The target is the tRNA threonylcarbamoyladenosine biosynthesis protein TsaE from Candidatus Jorgensenbacteria bacterium.

Target sequence: MKLTTHSEKETRDAAHKLAAVIIQAKPRKHALVFGLTGELGAGKTLFIKALAKSLGVSERVSSPSFLIFRTYKINLPQFQKLHHVDAYRLKDPKDIVSLGFDTMIGDSHSIMVIEWAEKIKTLLTKNTHWIIFHHSDKPTERTIEGLPITL

Starting minibinder: HLSREELLAELEVAVRALAKEEGYDFSPEKIQEVVEGSASLSDFHGVSLDRLMNDEARLRKYIKFEQKQIA

Modelled complex:
């Protein structure tokens, strides 16, 4: 699905809609993985903060500062953990494996949201849901591609 | 039994000592970031903070990872 947004509120609304789809997701044998791509300032971090809040994360959500991971506890029927990954500063994709990335991506009770996911594309599977953020020619306009309607 | 705050303080001591042994000159702010991130990863892996601060190999791995990103 392709969506055009005209404000920060509309970006947050798109995240709330995805949260509703996630809550009704069918069981799976691996983590539910979203790979976010797009330019700086295209709305990825705002989207993730809104998504985490909609999924019931009670603590303050911020971009990971250390080890490129931040794990949040959530309390959904199928999912108990939300992993926020920001690969922007990652110098060697293989280094993330030493921190347990393969365990995270294999965990059927986890949701993983990866900023700058193209940097670790070689570590991601075909089951990854790619969400692409773009600027538009209009200053407040953004586009979001790849939002799933069902999971 | 130590509180979580006391365990994090002990973890900071361990991280500072291991970083020094590796020859890394981490600022106090960087030490604190390593402590917080290590605790978060330990929580994910189901490893208690008590076990983490005594797992030198795991802590060295985290310290080396961070040094590589800032180098």
């Amino acid at each position: 699905m392709k969506l055009t947004t005209h404000s920060e509120k509309e970006t947050r609304d798109a995240a709330h809609k995805l949260a509703a789809v996630i809550i009704q997701a069918k069981p799976r044998k691996h983590a539910l993985v979203f790979g976010l791509t797009g330019e700086l300032g295209a709305g990825k971090t705002l989207f993730i903060k809104a998504l985490a809040k909609s999924l019931g994360v009670s603590e303050r959500v911020s971009s990971p500062s250390f080890l490129i991971f931040r794990t949040y506890k959530i309390n959904l029927p199928q999912f108990q953990k939300l992993h926020h990954v920001d690969a922007y500063r990652l110098k060697d994709p293989k280094d993330i494996v030493s921190l347990g990335f393969d365990t995270m991506i294999g965990d059927s009770h986890s949701i993983m949201v990866i900023e700058w996911a193209e940097k670790i594309k070689t570590l991601l599977t075909k089951n990854t849901h790619w969400i692409i953020f773009h600027h538009s020619d209009k200053p407040t306009e953004r586009t979001i591609e790849g939002l799933p309607i069902t999971l | 039994h130590l509180s979580r705050e006391e365990l994090l303080a002990e973890l900071e001591v361990a991280v500072r000592a291991l970083a020094k042994e590796e020859g890394y000159d981490f600022s106090p702010e960087k030490i604190q970031e390593v402590v917080e991130g290590s605790a978060s990863l330990s929580d994910f892996h189901g490893v208690s903070l008590d076990r983490l601060m005594n797992d030198e190999a795991r802590l060295r791995k985290y310290i080396k990872f961070e040094q590589k990103q800032i180098a």

All structures and effects on binding described here are computational predictions, and none has been measured.

## Round 1: H45L

H45L, in the binder's second helix, raises predicted affinity. The starting design cannot be placed reliably on the target, whereas the variant docks with Leu45 grazing target Leu99 and Gly100. A nonpolar side chain probably suits this spot better than histidine. The variant becomes the baseline.

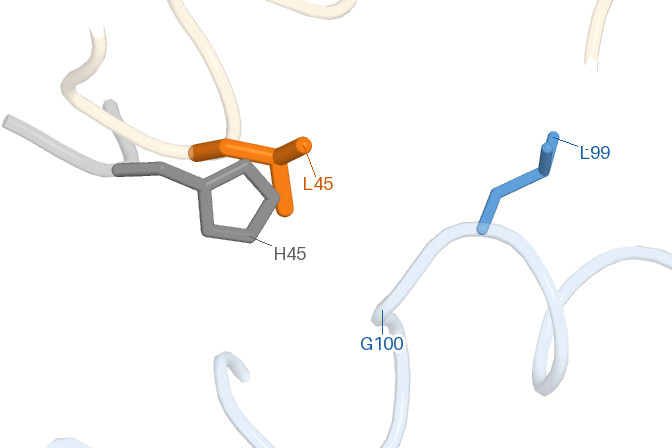
H45L beside target Leu99 and Gly100, with the old side chain gray, the new one orange and target residues blue. The close-ups each come from a single predicted structure, whose polar contacts are dashed; a bond that most other predictions lack is treated as absent in the text.

## Round 2: E36Q and S42A

With E36Q and S42A, both in helix 2, predicted affinity rises sharply. Glu36 lies against target Phe66 and Leu67, Gln36 against Phe66 alone, and position 42 makes no consistent contact either way. Binder Leu45 now reaches target Met104. Removing a charge from a hydrophobic surface may help, but the substitutions cannot be credited separately. Both are carried forward.

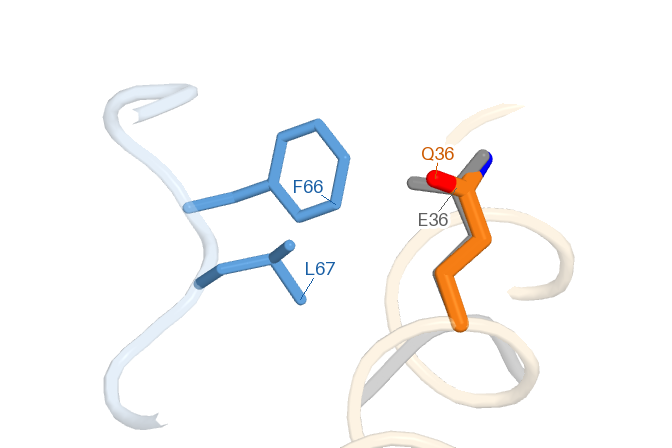
E36Q with target Phe66 and Leu67.

## Round 3: K30S and A71G

Predicted affinity falls steeply when K30S in helix 2 is paired with A71G at the C-terminus. Serine removes a positive charge near target Arg89, which ought to help. However, Gly71 lacks Ala71's backbone hydrogen bond to target Lys91, and binder Gln36, Ser40 and Leu45 also lose contacts. The baseline stays.

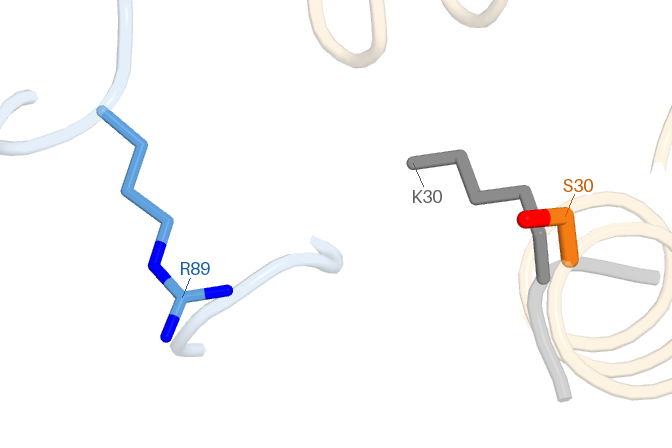
K30S near target Arg89.

## Round 4: S40I and F65H

S40I in helix 2 and F65H in helix 4 bring a large fall in predicted affinity, leaving no reliable binding mode. In the baseline, Ser40 hydrogen-bonds to the backbone of target Phe69, and Phe65 nestles among target Ile68, Leu90, Asp95 and Leu99. Isoleucine has no hydroxyl and histidine is more polar than phenylalanine, so either could be responsible. Neither is kept.

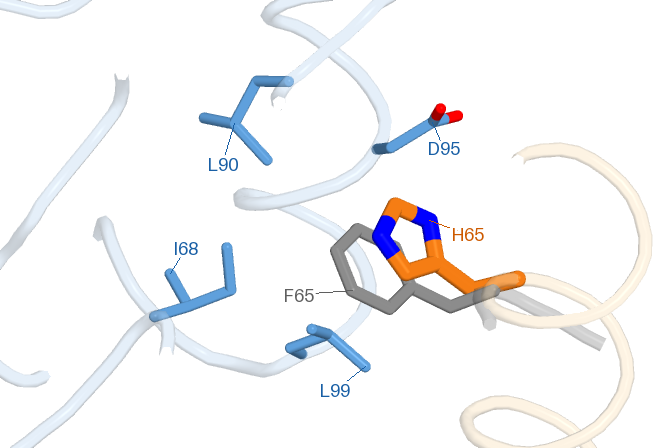
F65H laid onto the baseline pose, with target Ile68, Leu90, Asp95 and Leu99.

## Round 5: Y62M

Y62M alone, in helix 4, makes predicted affinity fall markedly. Methionine meets target Leu99 as tyrosine does, but binder Leu45 leaves target Met104, and binder Gln69 loses its hydrogen bonds to target Lys91 and Asp95. The rigid ring may brace the interface in a way a flexible chain cannot. Tyr62 remains.

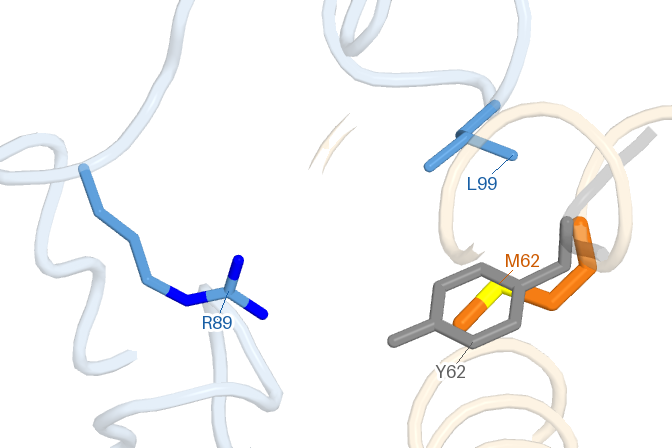
Y62M with target Arg89 and Leu99.

## Round 6: Y62L and E66R

Under Y62L and E66R, both in helix 4, predicted affinity falls a long way. The variant has no dependable pose. It gives up the ring resting on target Leu99, and it replaces Glu66, the salt-bridge partner of target Arg89, with a charge likely to repel that arginine. Both are discarded.

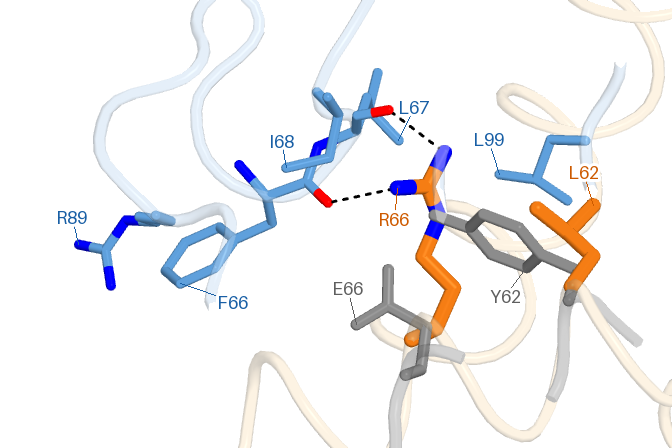
Y62L and E66R with target Phe66, Leu67, Ile68, Arg89 and Leu99.

## Round 7: L41I

For L41I in helix 2, the fall in predicted affinity is large. Isoleucine retains leucine's contacts with target Phe69 and Leu99 and adds Leu67, but the binder shifts. Its Phe44 moves from target Phe69 and Phe101 to Lys81 and Thr103. Branching close to the backbone probably fits poorly here, despite similar hydrophobicity. Leu41 is retained.

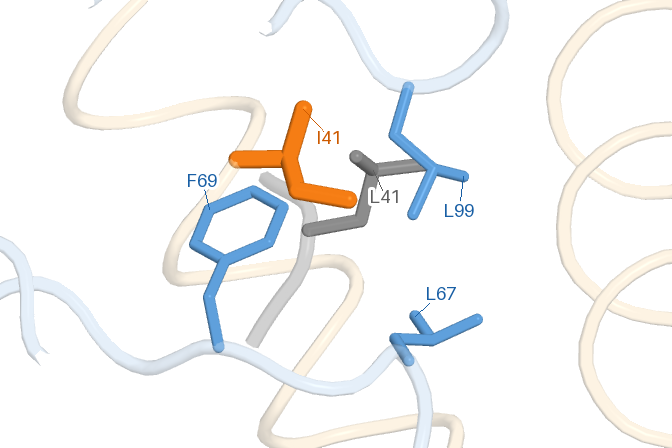
L41I with target Leu67, Phe69 and Leu99.

## Round 8: F65L and K68E

Combining F65L and K68E in helix 4 sends predicted affinity sharply down. The smaller Leu65 still meets target Ile68, Leu90 and Asp95 but misses Leu99. Lys68 forms salt bridges with target Asp92 and Asp95, whereas Glu68 brings a like charge near Asp95, for which a new backbone hydrogen bond to target Lys91 seems poor compensation. The baseline is unchanged.

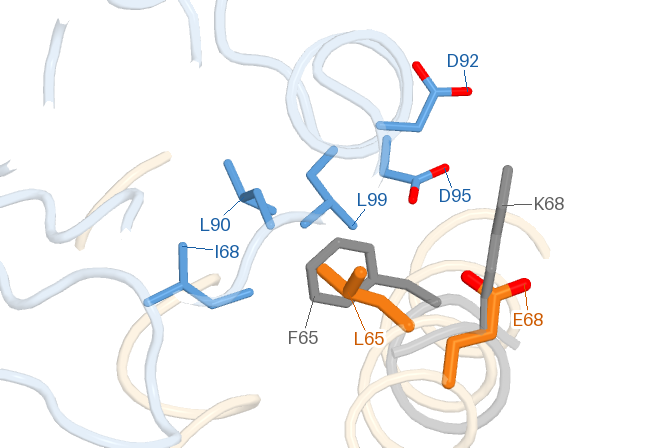
F65L and K68E with target Ile68, Leu90, Asp92, Asp95 and Leu99.

## Round 9: S40V and K68R

Predicted affinity falls heavily with S40V and K68R, and the binder's placement becomes uncertain. Valine cannot supply Ser40's hydrogen bond to target Phe69. Arginine preserves the charge that pairs Lys68 with target Asp92 and Asp95, though in a bulkier group. Which matters more is unresolved, and neither is adopted.

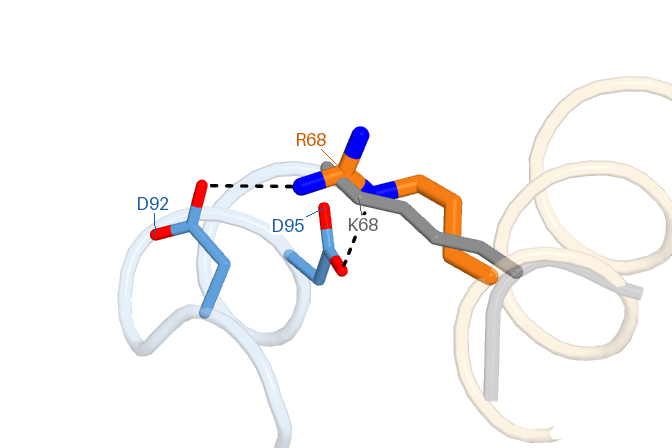
K68R with target Asp92 and Asp95.

## Round 10: K20A and E33R

K20A in helix 1 and E33R in helix 2 lower predicted affinity. Position 20 has no lasting target contact, and Arg33 rests on target Phe66 as Glu33 does. Binder Ile70 gains backbone hydrogen bonding to target Arg89, while binder Leu45 and Lys68 lose target Met104 and Asp92, respectively. The substituted residues' own contacts do not explain the result. The baseline holds.

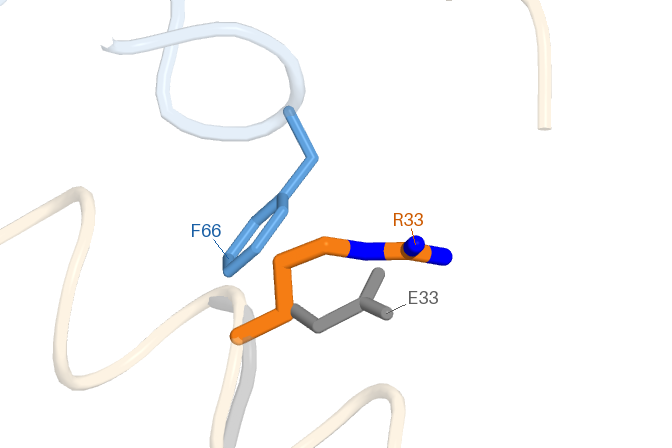
E33R against target Phe66.

## Round 11: K61Y

After K61Y in helix 4, predicted affinity falls substantially. Lys61 only skims target Ser98 and Leu99, while tyrosine presses against both and hydrogen-bonds to target Asp95 and Ser98. Yet binder Gln36, Ser40 and Leu45 all lose contacts, suggesting that accommodating the ring unsettles helix 2. Lys61 stays.

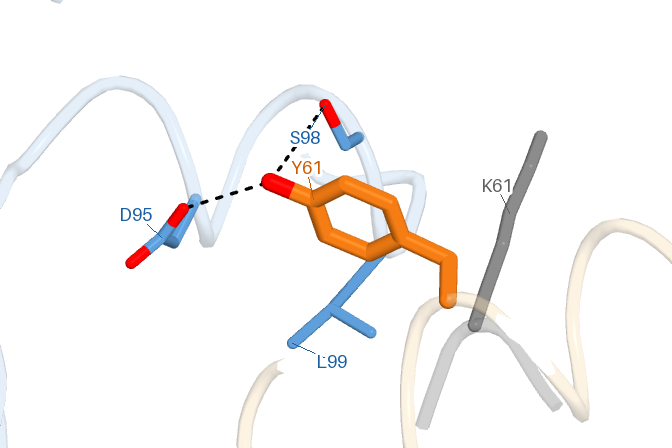
K61Y with target Asp95, Ser98 and Leu99.

## Round 12: E66L

E66L produces a steep fall in predicted affinity. The binder trades its salt bridge to target Arg89 for hydrophobic contact with target Phe66, and its Gln36 and Leu41 lose target Phe66 and Leu99, respectively. Consistent with round 6, an acid here appears to help position the binder. Glu66 is kept.

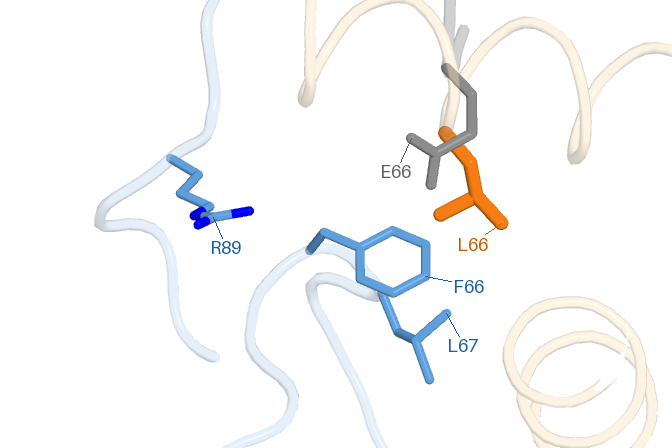
E66L with target Phe66, Leu67 and Arg89.

## Round 13: F44Y and A71L

With F44Y in helix 2 and A71L at the C-terminus, predicted affinity falls. Phe44 sits among target Phe69, His83, Phe101, Met104 and Met112. Tyrosine keeps all but Met112, perhaps because its hydroxyl is awkward in this largely nonpolar pocket. Leu71 also forfeits the backbone hydrogen bond to target Lys91, so the cause may be shared. Neither enters the baseline.

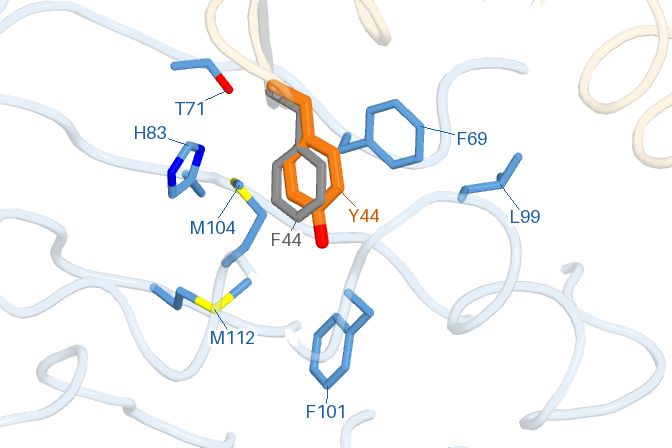
F44Y with target Phe69, His83, Phe101, Met104 and Met112.

## Round 14: S40L and F44Y

Pairing S40L with F44Y makes predicted affinity fall drastically, and no credible pose emerges. Since the Tyr44 variant of round 13 still docks, suspicion rests on Leu40, which is bulkier than serine and cannot hydrogen-bond to target Phe69 through its side chain. The pair is dropped.

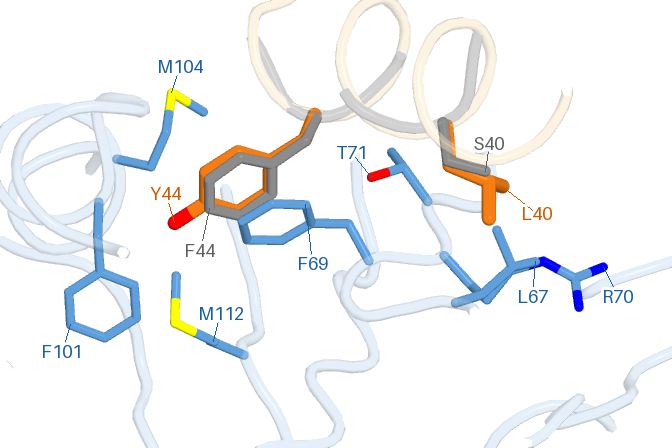
S40L and F44Y laid onto the baseline pose, with target Leu67, Phe69, Phe101, Met104 and Met112.

## Round 15: D43Q

Predicted affinity falls with D43Q in helix 2. Both side chains merely brush target Thr71 and Lys81, but binder Ser40 loses its hydrogen bond to target Phe69. A short, acidic residue may sit better near the target's lysine, although the contacts give little evidence. Asp43 remains.

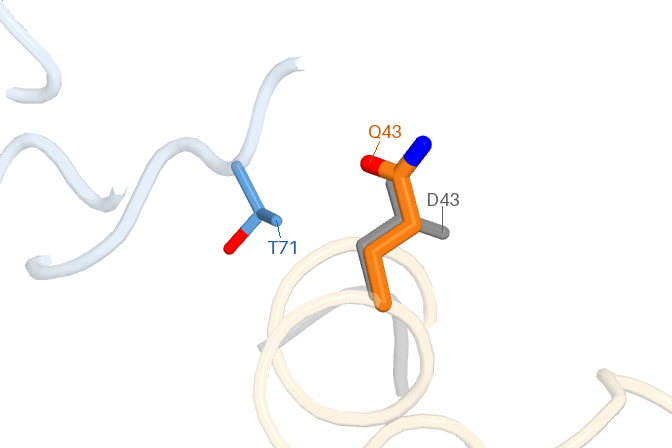
D43Q beside target Thr71.

## Round 16: L45K

L45K causes a large fall in predicted affinity. Leucine lies against target Gly100 and Met104, whereas the lysine variant finds no trustworthy pose. Together with the starting histidine, this suggests that the site disfavors polar or charged side chains. The baseline keeps Leu45.

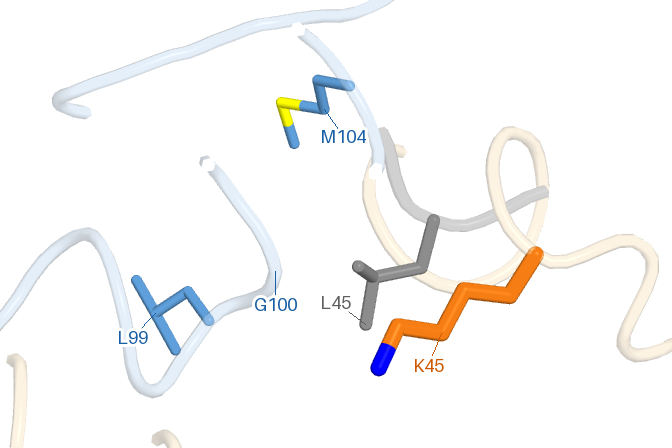
L45K with target Leu99, Gly100 and Met104.

## Round 17: E33I and F44N

When E33I accompanies F44N, predicted affinity falls severely. The complex can no longer be modelled with confidence. Glu33's contact with target Phe66 may matter, but the likelier cause is that small, polar asparagine cannot fill Phe44's hydrophobic pocket. Both are set aside.

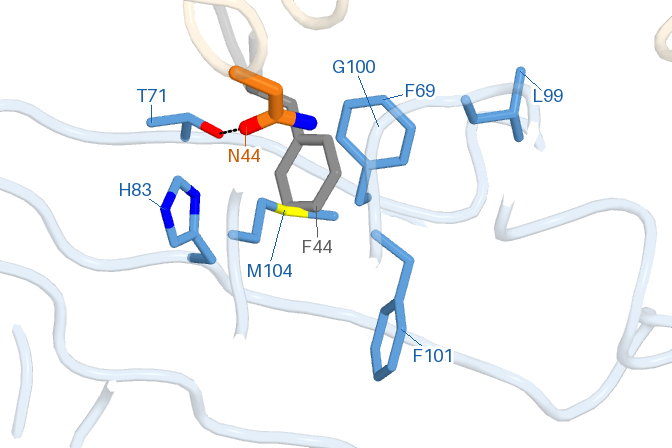
F44N with target Phe69, His83, Leu99, Phe101 and Met104.

## Round 18: D43R and R58P

D43R and R58P together drive predicted affinity far down. Unlike aspartate, Arg43 forms a salt bridge with target Glu59 and hydrogen-bonds to the backbone of target Thr71. Pro58 loses Arg58's slight contact with target Leu99 and may distort helix 4. Binder Leu41 and Phe44 lose target Leu99 and Phe69, respectively, which may outweigh the polar gains. The baseline stands.

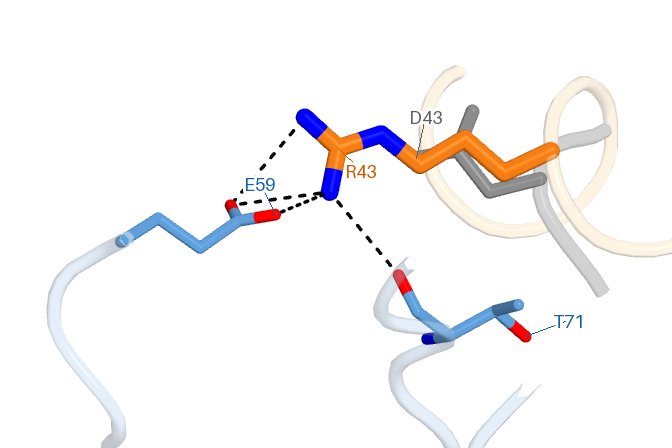
D43R with target Glu59 and Thr71.

## Round 19: Q36L and Q67M

With Q36L in helix 2 and Q67M in helix 4, predicted affinity rises. Leu36 covers target Phe66 as glutamine does, plausibly a better match for the ring, while position 67 has no consistent contact before or after. Binder Leu45 and Lys61 settle against target Leu99, and binder Phe65 reaches target Phe69. Ser40's hydrogen bond and Lys68's salt bridge to target Asp92 disappear. Neither substitution is tested alone, and both join the baseline.

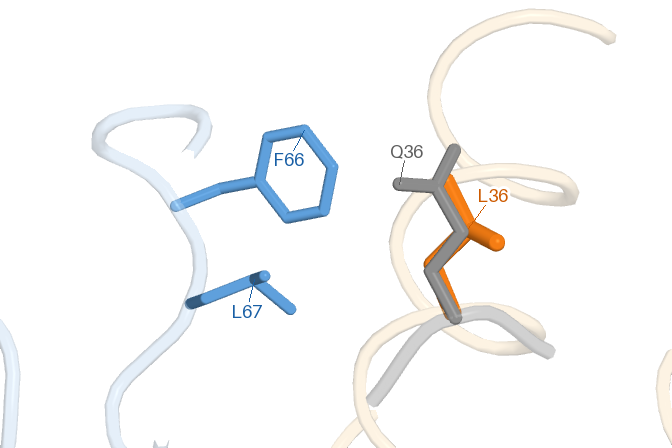
Q36L with target Phe66 and Leu67.

## What the target wants

The best design carries Q36L (from the original Glu36), S42A, H45L and Q67M. Its interface is confidently modelled, and its predicted affinity is far above that of the start.

Final sequence: HLSREELLAELEVAVRALAKEEGYDFSPEKIQEVVLGSASLADFLGVSLDRLMNDEARLRKYIKFEMKQIA

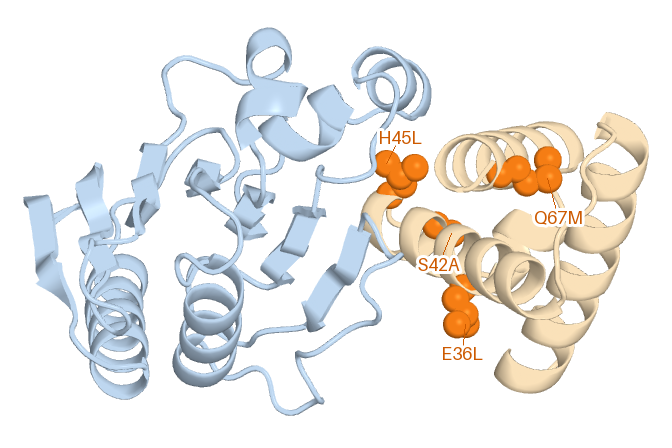
The final complex, with the target pale blue, the binder pale orange and side chains that differ from the start as orange spheres.

The predictions favor a hydrophobic face built from binder helices 2 and 4. Phe44 fills the pocket around target Phe69, Phe101 and Met104, and Phe65 covers target Ile68, Leu90 and Ile96. Leu41, Leu45 and aromatic Tyr62 converge on target Leu99, while Leu36 shields target Phe66.

At the rim, they favor complementary charge: Glu66 and Glu33 for target Arg89 (Glu33 forms the salt bridge in the final model), and Lys68 for target Asp95. Binder Gln69 and Ala71 add hydrogen bonds to target Lys91.

They disfavor polar residues at binder positions 44 and 45, isoleucine at 41, loss of the ring at 62, tyrosine at 61 and longer side chains at 43. Larger nonpolar residues at 40 also fare badly, though they are only tried in pairs and serine's hydrogen bond proves dispensable. New local contacts appear to be of little value when they pull the hydrophobic face out of place.